The target is the cobalamin biosynthesis protein CbiX from Gammaproteobacteria.

Target sequence: MKSNAMILAAHGSRLKSSNEEVAQLAAKLSQQLKQRFAQVEPAFLELSPPSIEDAIDNCVAAGHQQITVVPYFLAAGRHVKDDVPAIIAQAKQKYPDVDIELTQHLGLSTGLVDAVTGLLDSES

Starting minibinder sequence: MSRFERLVERFVRLVKRKLDDPDKRERFFERLERKFEEAKSPDDRALYGLLIQNMAYMVSEHERAQ

Folding the sequences together gives this model.
Amino acid sequence: MKSNAMILAAHGSRLKSSNEEVAQLAAKLSQQLKQRFAQVEPAFLELSPPSIEDAIDNCVAAGHQQITVVPYFLAAGRHVKDDVPAIIAQAKQKYPDVDIELTQHLGLSTGLVDAVTGLLDSES
Amino acid sequence: MSRFERLVERFVRLVKRKLDDPDKRERFFERLERKFEEAKSPDDRALYGLLIQNMAYMVSEHERAQ
Repeated sequence: MKSNAMILAAHGSRLKSSNEEVAQLAAKLSQQLKQRFAQVEPAFLELSPPSIEDAIDNCVAAGHQQITVVPYFLAAGRHVKDDVPAIIAQAKQKYPDVDIELTQHLGLSTGLVDAVTGLLDSES
Repeated sequence: MSRFERLVERFVRLVKRKLDDPDKRERFFERLERKFEEAKSPDDRALYGLLIQNMAYMVSEHERAQ
């Protein structure tokens, strides 16, 4: 069985505590999905470490053979359509023996939409 | 359409209307940050954190298109 890691990729913000909330979500996902992923790490495009490339490098250094990158964006834009895919393509060239997969972004994921919808329904 | 989808669409429209006015978008950023800091439940804190991350994304996209 291959060792799997997930990277939760956000944009980053000037508010450090918002970036810390993304990291806390990654930690919660790591616990909830421990049977599917050995490690779940945050990553940011700007304004906070680690970068997406650094997070991939770290997962490879930890010995993971599969990496799933999940874009934490609500809408498709240049980062979702161009920038993140380009980072993934470069990482695949750097690590040809590692299986690096990019999922659809948060706004299109059925499972993630269901989870957030359940959250909103619990407040009604 | 779900309540979450309506929230996301409303949020996206509100930010888009403010992108060309730095003062208006800064005040909106500050409002989101206050809501995040004042959130009384973990669910509200997670929601406002997500919105902050995505406003930063939209501002970055807008500035690069300039």

All structures here are predicted, and all effects on binding are computed from them rather than measured.

The first variant of the binder is R3E+F4L+S60L. Arg3 has no lasting target contact, Phe4 grazes target Leu74, and Ser60 hydrogen-bonds to target Glu46. The predicted interaction loses strength against the starting design, which remains the reference. No reliable bound arrangement emerges, so the loss cannot be traced to a particular contact.

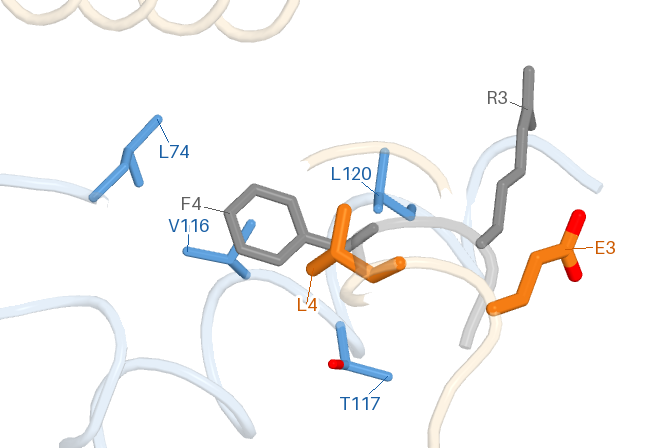
F4L and R3E are overlaid on the earlier pose near target Leu74, Val116, Thr117 and Leu120, with old side chains gray, new ones orange and target residues blue. Dashes in these pictures mark polar contacts in a single prediction; the text follows the consensus of the predictions, so the two can differ.

E26Y+A46S+R64L replaces two salt-bridging residues: Glu26 pairs with target Arg14, and Arg64 with target Glu46 and Asp83. Ala46 only brushes target Glu21. The variant is predicted to lose affinity. Its placement is uncertain, although removing complementary charges is a plausible cost.

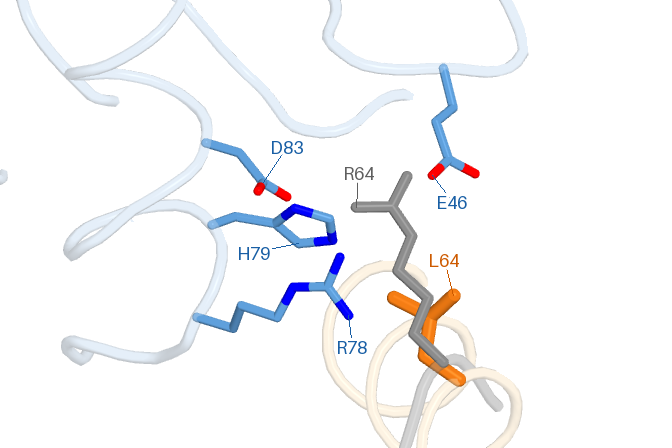
R64L is shown with target Glu46, Arg78, His79 and Asp83.

Y57A trims a helix 3 tyrosine that lies against target His11, Phe73 and His79 and hydrogen-bonds to the backbone of Ala75 and Gly77. Affinity is estimated to be higher than that of the reference, and the mutation is kept. Ala57 still touches target His11 and Phe73 but gives up those hydrogen bonds. The bulky ring may cost more to accommodate among these loops than its bonds repay.

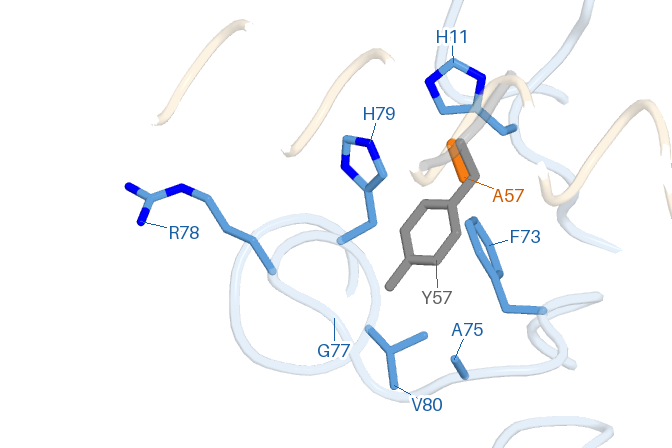
Y57A is shown among target His11, Phe73, Ala75, Gly77 and His79.

N54L changes a helix 3 asparagine that rests on target Phe73 and Leu74 and hydrogen-bonds to the Leu74 backbone. In this binder, the mutation reduces predicted binding. No dependable pose is found. Leucine is similar in size but has no hydrogen-bonding side chain, which suggests that the site favors asparagine's combination of shape and polarity.

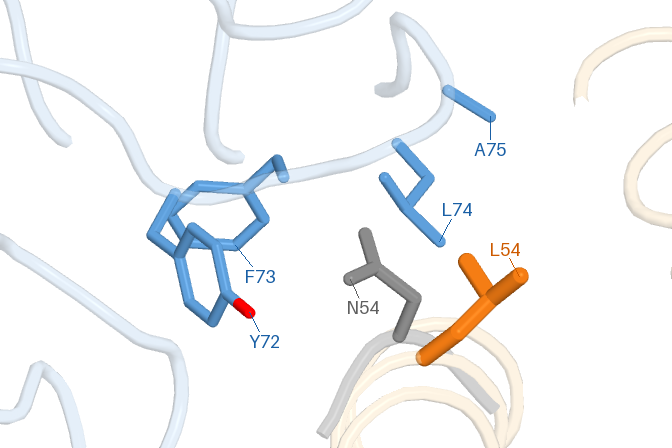
N54L is shown beside target Tyr72, Phe73, Leu74 and Ala75.

In F29L+D43E+A56S, the original Phe29 leans on target Arg14, Asp43 skims target Leu119, and Ala56 sits against target Ser13. Computed affinity improves, making this variant the reference. Leu29 and Ser56 keep the same partners, while Glu43 has no persistent one. The contacts do not explain the gain.

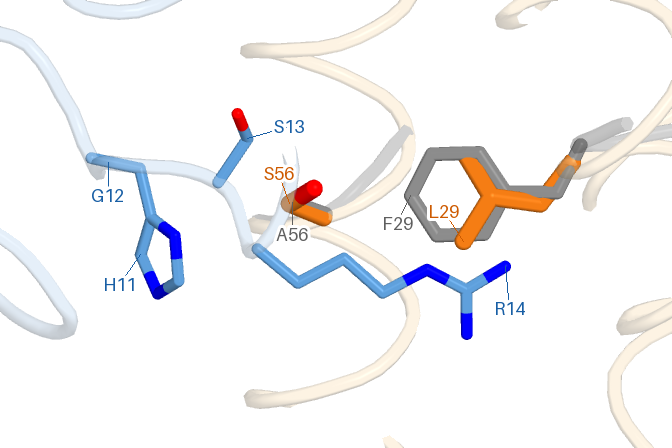
A56S and F29L are shown along the target loop from His11 to Arg14.

L29F+N54V+A57S alters Leu29 at target Arg14, Asn54 at target Phe73 and Leu74, and Ala57 at target His11 and Phe73. The modelled interaction is far weaker than that of the reference. Phe29 still meets target Arg14, but Val54 lacks the bond to the target backbone, and neither Val54 nor Ser57 reaches target Phe73. These losses may compound one another.

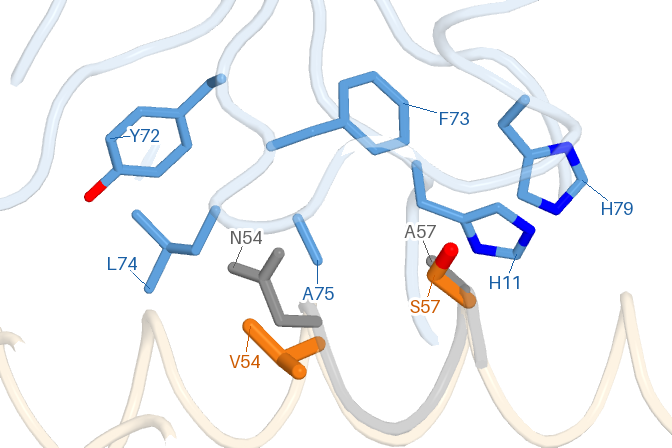
N54V and A57S are shown with target His11, Phe73, Leu74 and His79.

L29T+E30N+I52F+S56Q centers on one target loop. Leu29 and, lightly, Glu30 touch target Arg14; Ile52 brushes target Ser13, Leu15 and Ser18; Ser56 rests on target Ser13. The variant is expected to lose affinity. Phe52 settles against target Ser13 and Leu15, and Gln56 bonds to the target's Arg14 backbone. However, Thr29 and Asn30 make no lasting contact, and binder Glu26 and Glu33 lose their salt bridges to that arginine, which probably outweighs the additions.

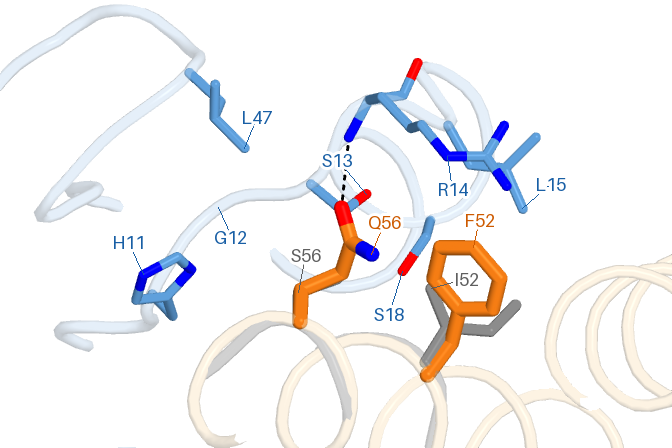
S56Q and I52F are shown near target Ser13, Arg14, Leu15 and Ser18.

F36S+N54F+S60T replaces Phe36 of helix 2, which covers target Leu15, Ser17, Ser18 and Glu21, along with Asn54 and Ser60, which bond to target Leu74 and Glu46. Estimated affinity is far below that of the reference. Ser36 hydrogen-bonds to target Glu21, Phe54 contacts target Leu74 and Ala75, and Thr60 meets target His11. The original hydrogen bonds, the broad aromatic contact and the bridges to target Arg14 all disappear, so the damage is probably shared.

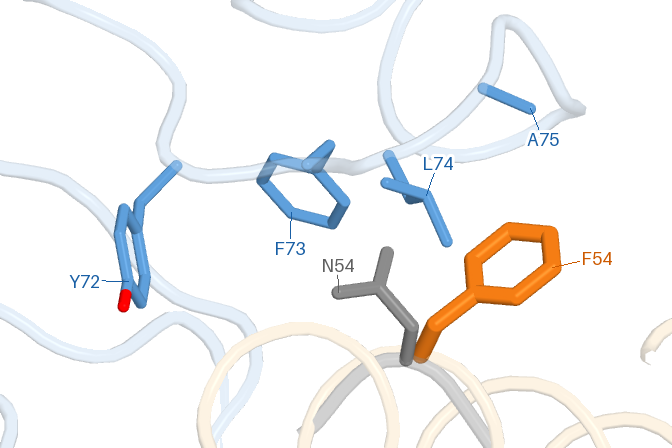
N54F is shown against the target segment from Tyr72 to Ala75.

Q53N+N54E+S56A shortens Gln53, which contacts target Val22 and hydrogen-bonds to Ser18, Asn19 and the Gly12 backbone. It also changes Asn54 at target Phe73 and Leu74, and Ser56 at target Ser13. Together the mutations reduce predicted binding. Asn53 retains only the bond to target Gly12, Glu54 keeps its bond to target Leu74 but leaves Phe73, and Ala56 keeps its partner. Asparagine seems too short to sustain the glutamine's network, though its effect is not isolated.

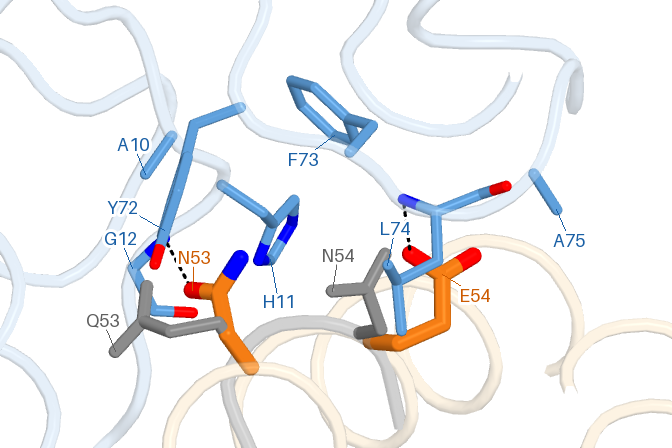
Q53N and N54E are shown with target Gly12, Phe73, Leu74 and their neighbors.

N54Q+S56A+A57Y lengthens the amide bonded to target Leu74, replaces the serine at target Ser13, and restores tyrosine where Ala57 meets target His11 and Phe73. Computed affinity declines from the reference. Gln54 bonds to the backbone of target Ala75 instead, and Tyr57 to that of target Gly77 and His79. The result fits the earlier preference for alanine at 57: additional hydrogen bonds need not make a better interface.

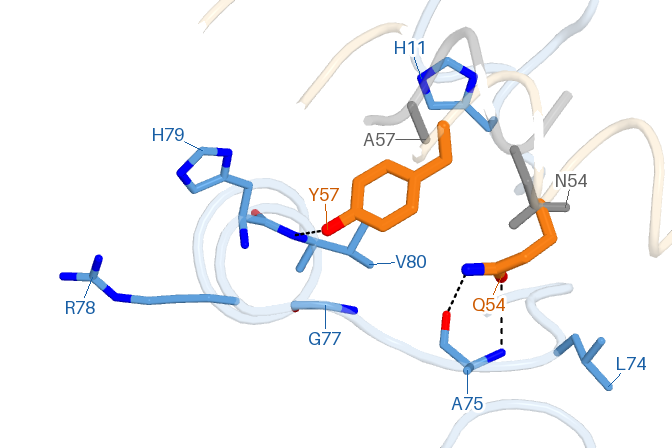
A57Y and N54Q are shown among target His11, Leu74, Ala75, Gly77 and His79.

In V12L+R31E+V59I+E61D, only Glu61 starts with steady contacts, lying along target Gly77, Arg78 and His79 and bonding to that loop's backbone. The predicted interaction gains strength, and all four mutations enter the reference. Asp61 bonds to target His79 and the Arg78 backbone, despite the like charge of target Asp83 nearby. Leu12 reaches target Ala75, while Glu31 and Ile59 stay out of contact. Either the shorter acid or the added nonpolar contact could contribute.

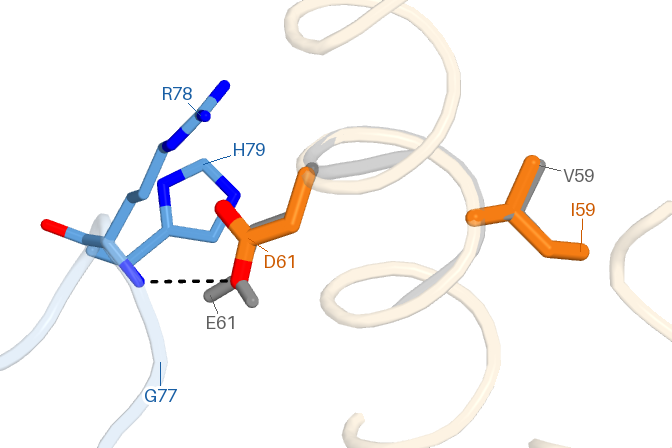
E61D and V59I are shown with target Gly77, Arg78 and His79.

E9A+D23E+H62Y changes one residue in each helix, none in regular contact with the target. The variant is predicted to keep about the same affinity, and the reference stands. The new side chains also remain off the interface, which probably accounts for the tolerance.

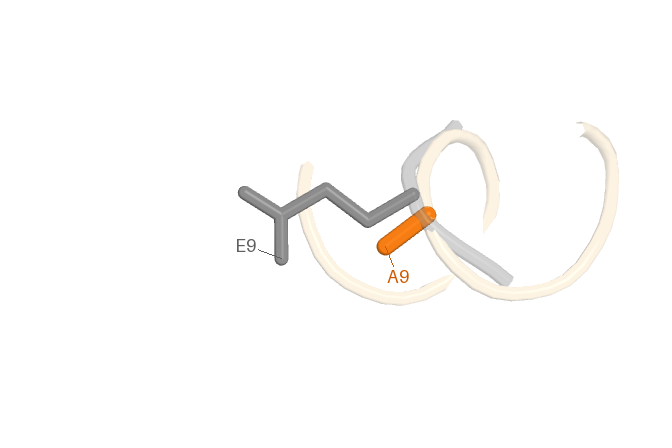
E9A is shown with no target residue near enough to draw.

L14I+V15A+E37L combines two helix 1 positions lacking target partners with Glu37, which hydrogen-bonds to target Ser17. Affinity is estimated to exceed that of the reference, and the mutations are carried forward. Leu37 merely grazes that serine, and Ile14 and Ala15 gain no partner. The contacts offer no clear reason for the improvement.

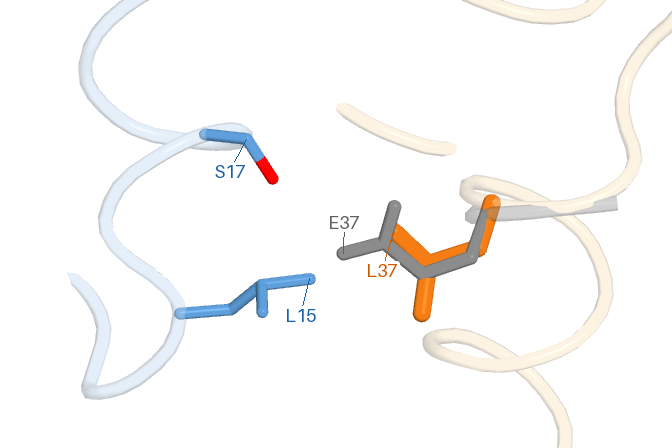
E37L is shown beside target Leu15 and Ser17.

D61R reverses the charge of the aspartate bonded to target His79 and the Arg78 backbone. In this binder, it reduces modelled binding. Arg61 still lies against both residues but forms neither hydrogen bond, and elsewhere binder Glu43 comes close to the like-charged target Asp121. A carboxylate can accept hydrogen bonds where an arginine side chain cannot, which likely explains this loop's preference.

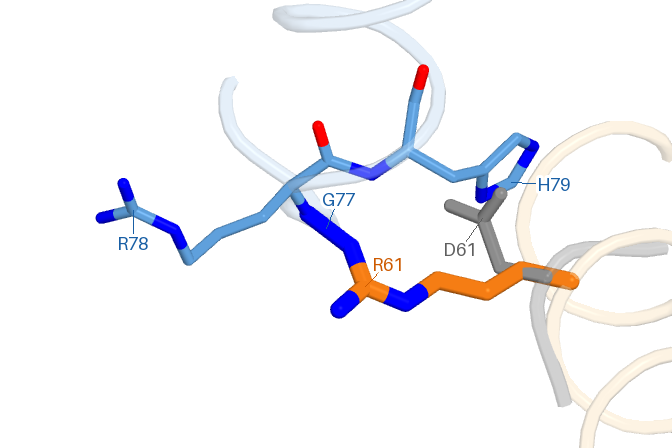
D61R is shown at target Gly77, Arg78 and His79.

E5I+E33K+F36Y changes Glu5, which touches target Thr110; Glu33, which pairs with target Arg14 and contacts Leu15; and Phe36, which covers the target patch from Leu15 to Glu21. Computed affinity falls far below the reference. The binder cannot be placed reliably. Repulsion between Lys33 and target Arg14 is a reasonable suspect, but the other mutations may contribute.

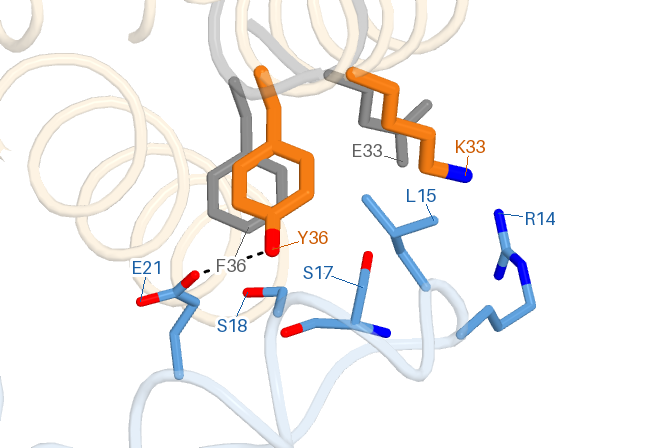
F36Y and E33K are shown with target Arg14, Leu15, Ser17, Ser18 and Glu21.

F11Y+E33Q+F36R+Q53H alters Phe11, which has no steady partner, together with the Glu33 bridge to target Arg14, the Phe36 patch around target Ser18, and the Gln53 network at target Gly12, Ser18 and Asn19. The predicted interaction loses much of its strength against the reference. Tyr11 stays clear, Gln33 and Arg36 bond to target Ser17, and Arg36 pairs with target Glu21. His53 reaches target Ala10 and Phe44 but no longer bonds to Asn19. The new contacts apparently cannot offset that loss, the missing bridge from position 33 and the broken bond between binder Asn54 and target Leu74.

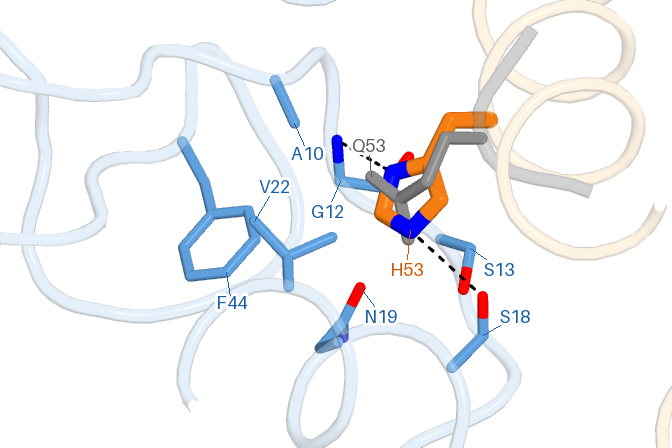
Q53H is shown among target Ala10, Gly12, Ser18, Asn19, Val22 and Phe44.

L12V+E26D+L50V shortens Leu12, now lightly touching target Ala75; Glu26, paired with target Arg14; and Leu50, set against target Tyr72 and Leu74. The variant is predicted to suffer a large loss of affinity. Val50 keeps both partners, but Val12 and Asp26 fall out of contact. Aspartate preserves the charge yet seems to lack the reach for the salt bridge, and valine may fill the space at 50 less well.

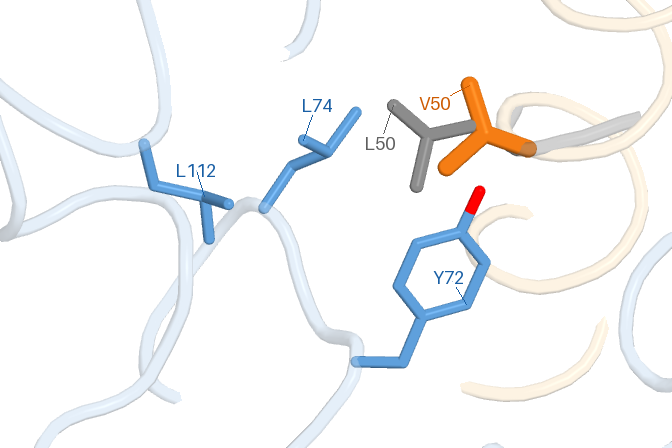
L50V is shown with target Tyr72, Leu74 and Leu112.

E30Q+L51F+A65S changes residues with only glancing contacts: Glu30 at target Arg14, Leu51 at target Leu74, and Ala65 at target Arg78. Estimated affinity is higher than that of the reference, and the variant is adopted. Gln30 and Ser65 remain marginal, whereas Phe51 rests against target Leu74 and binder Ala46 gains contact with target Leu120. Fuller nonpolar packing is the likely benefit, although no mutation is tested alone.

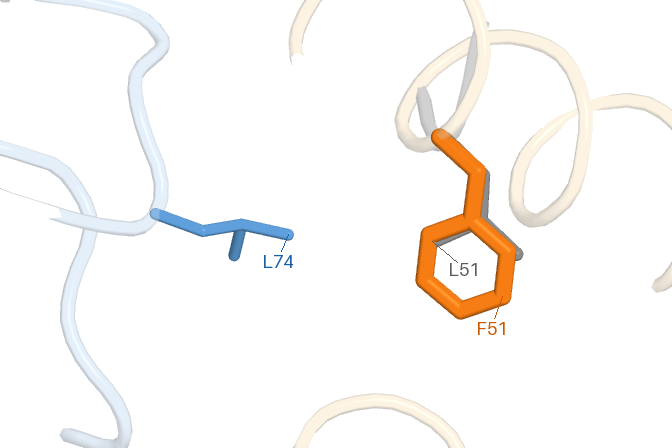
L51F is shown beside target Leu74.

This variant is the best design overall, with a confidently modelled interface and far better predicted binding than the start. It carries V12L+L14I+V15A+F29L+E30Q+R31E+E37L+D43E+L51F+A56S+Y57A+V59I+E61D+A65S.

Final sequence: MSRFERLVERFLRIAKRKLDDPDKRERFLQELERKFLEAKSPEDRALYGLFIQNMSAMISDHERSQ

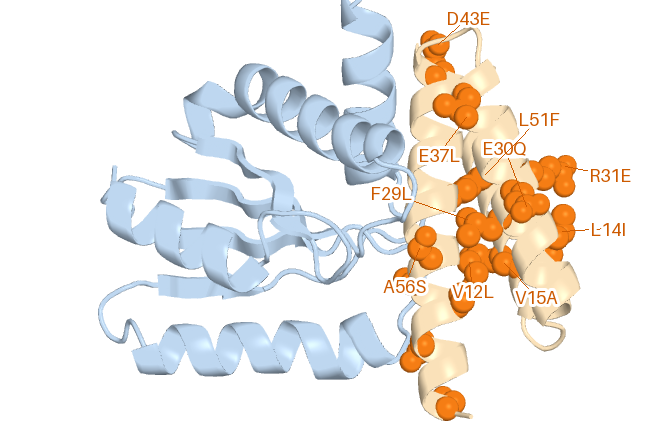
The final complex is shown with the target pale blue, the binder pale orange, and side chains that differ from the start as orange spheres.

The predictions favor a binder whose helix 3 presents polar groups with suitable reach: Gln53 for target Gly12, Ser18 and Asn19, Asn54 for target Phe73 and the Leu74 backbone, and an acid rather than arginine at 61 for target Arg78 and His79. Alanine is preferred to tyrosine at 57. Binder Val8, Phe11, Leu50 and Phe51 surround target Leu74 with nonpolar surface. On helix 2, the favored design holds target Arg14 with Glu26 and Glu33 and lays Phe36 across target Leu15, Ser17, Ser18 and Glu21. Binder Arg45, Ser60 and Arg64 meet the target acids Glu21, Glu46 and Asp83, respectively.

Single mutations support the preferences at 54, 57 and 61; the rest are inferred from combined mutations and modelled contacts. The predictions disfavor variants that break the bridges to target Arg14, replace either central amide or give up Phe36, even when the substitutions look conservative or form new hydrogen bonds.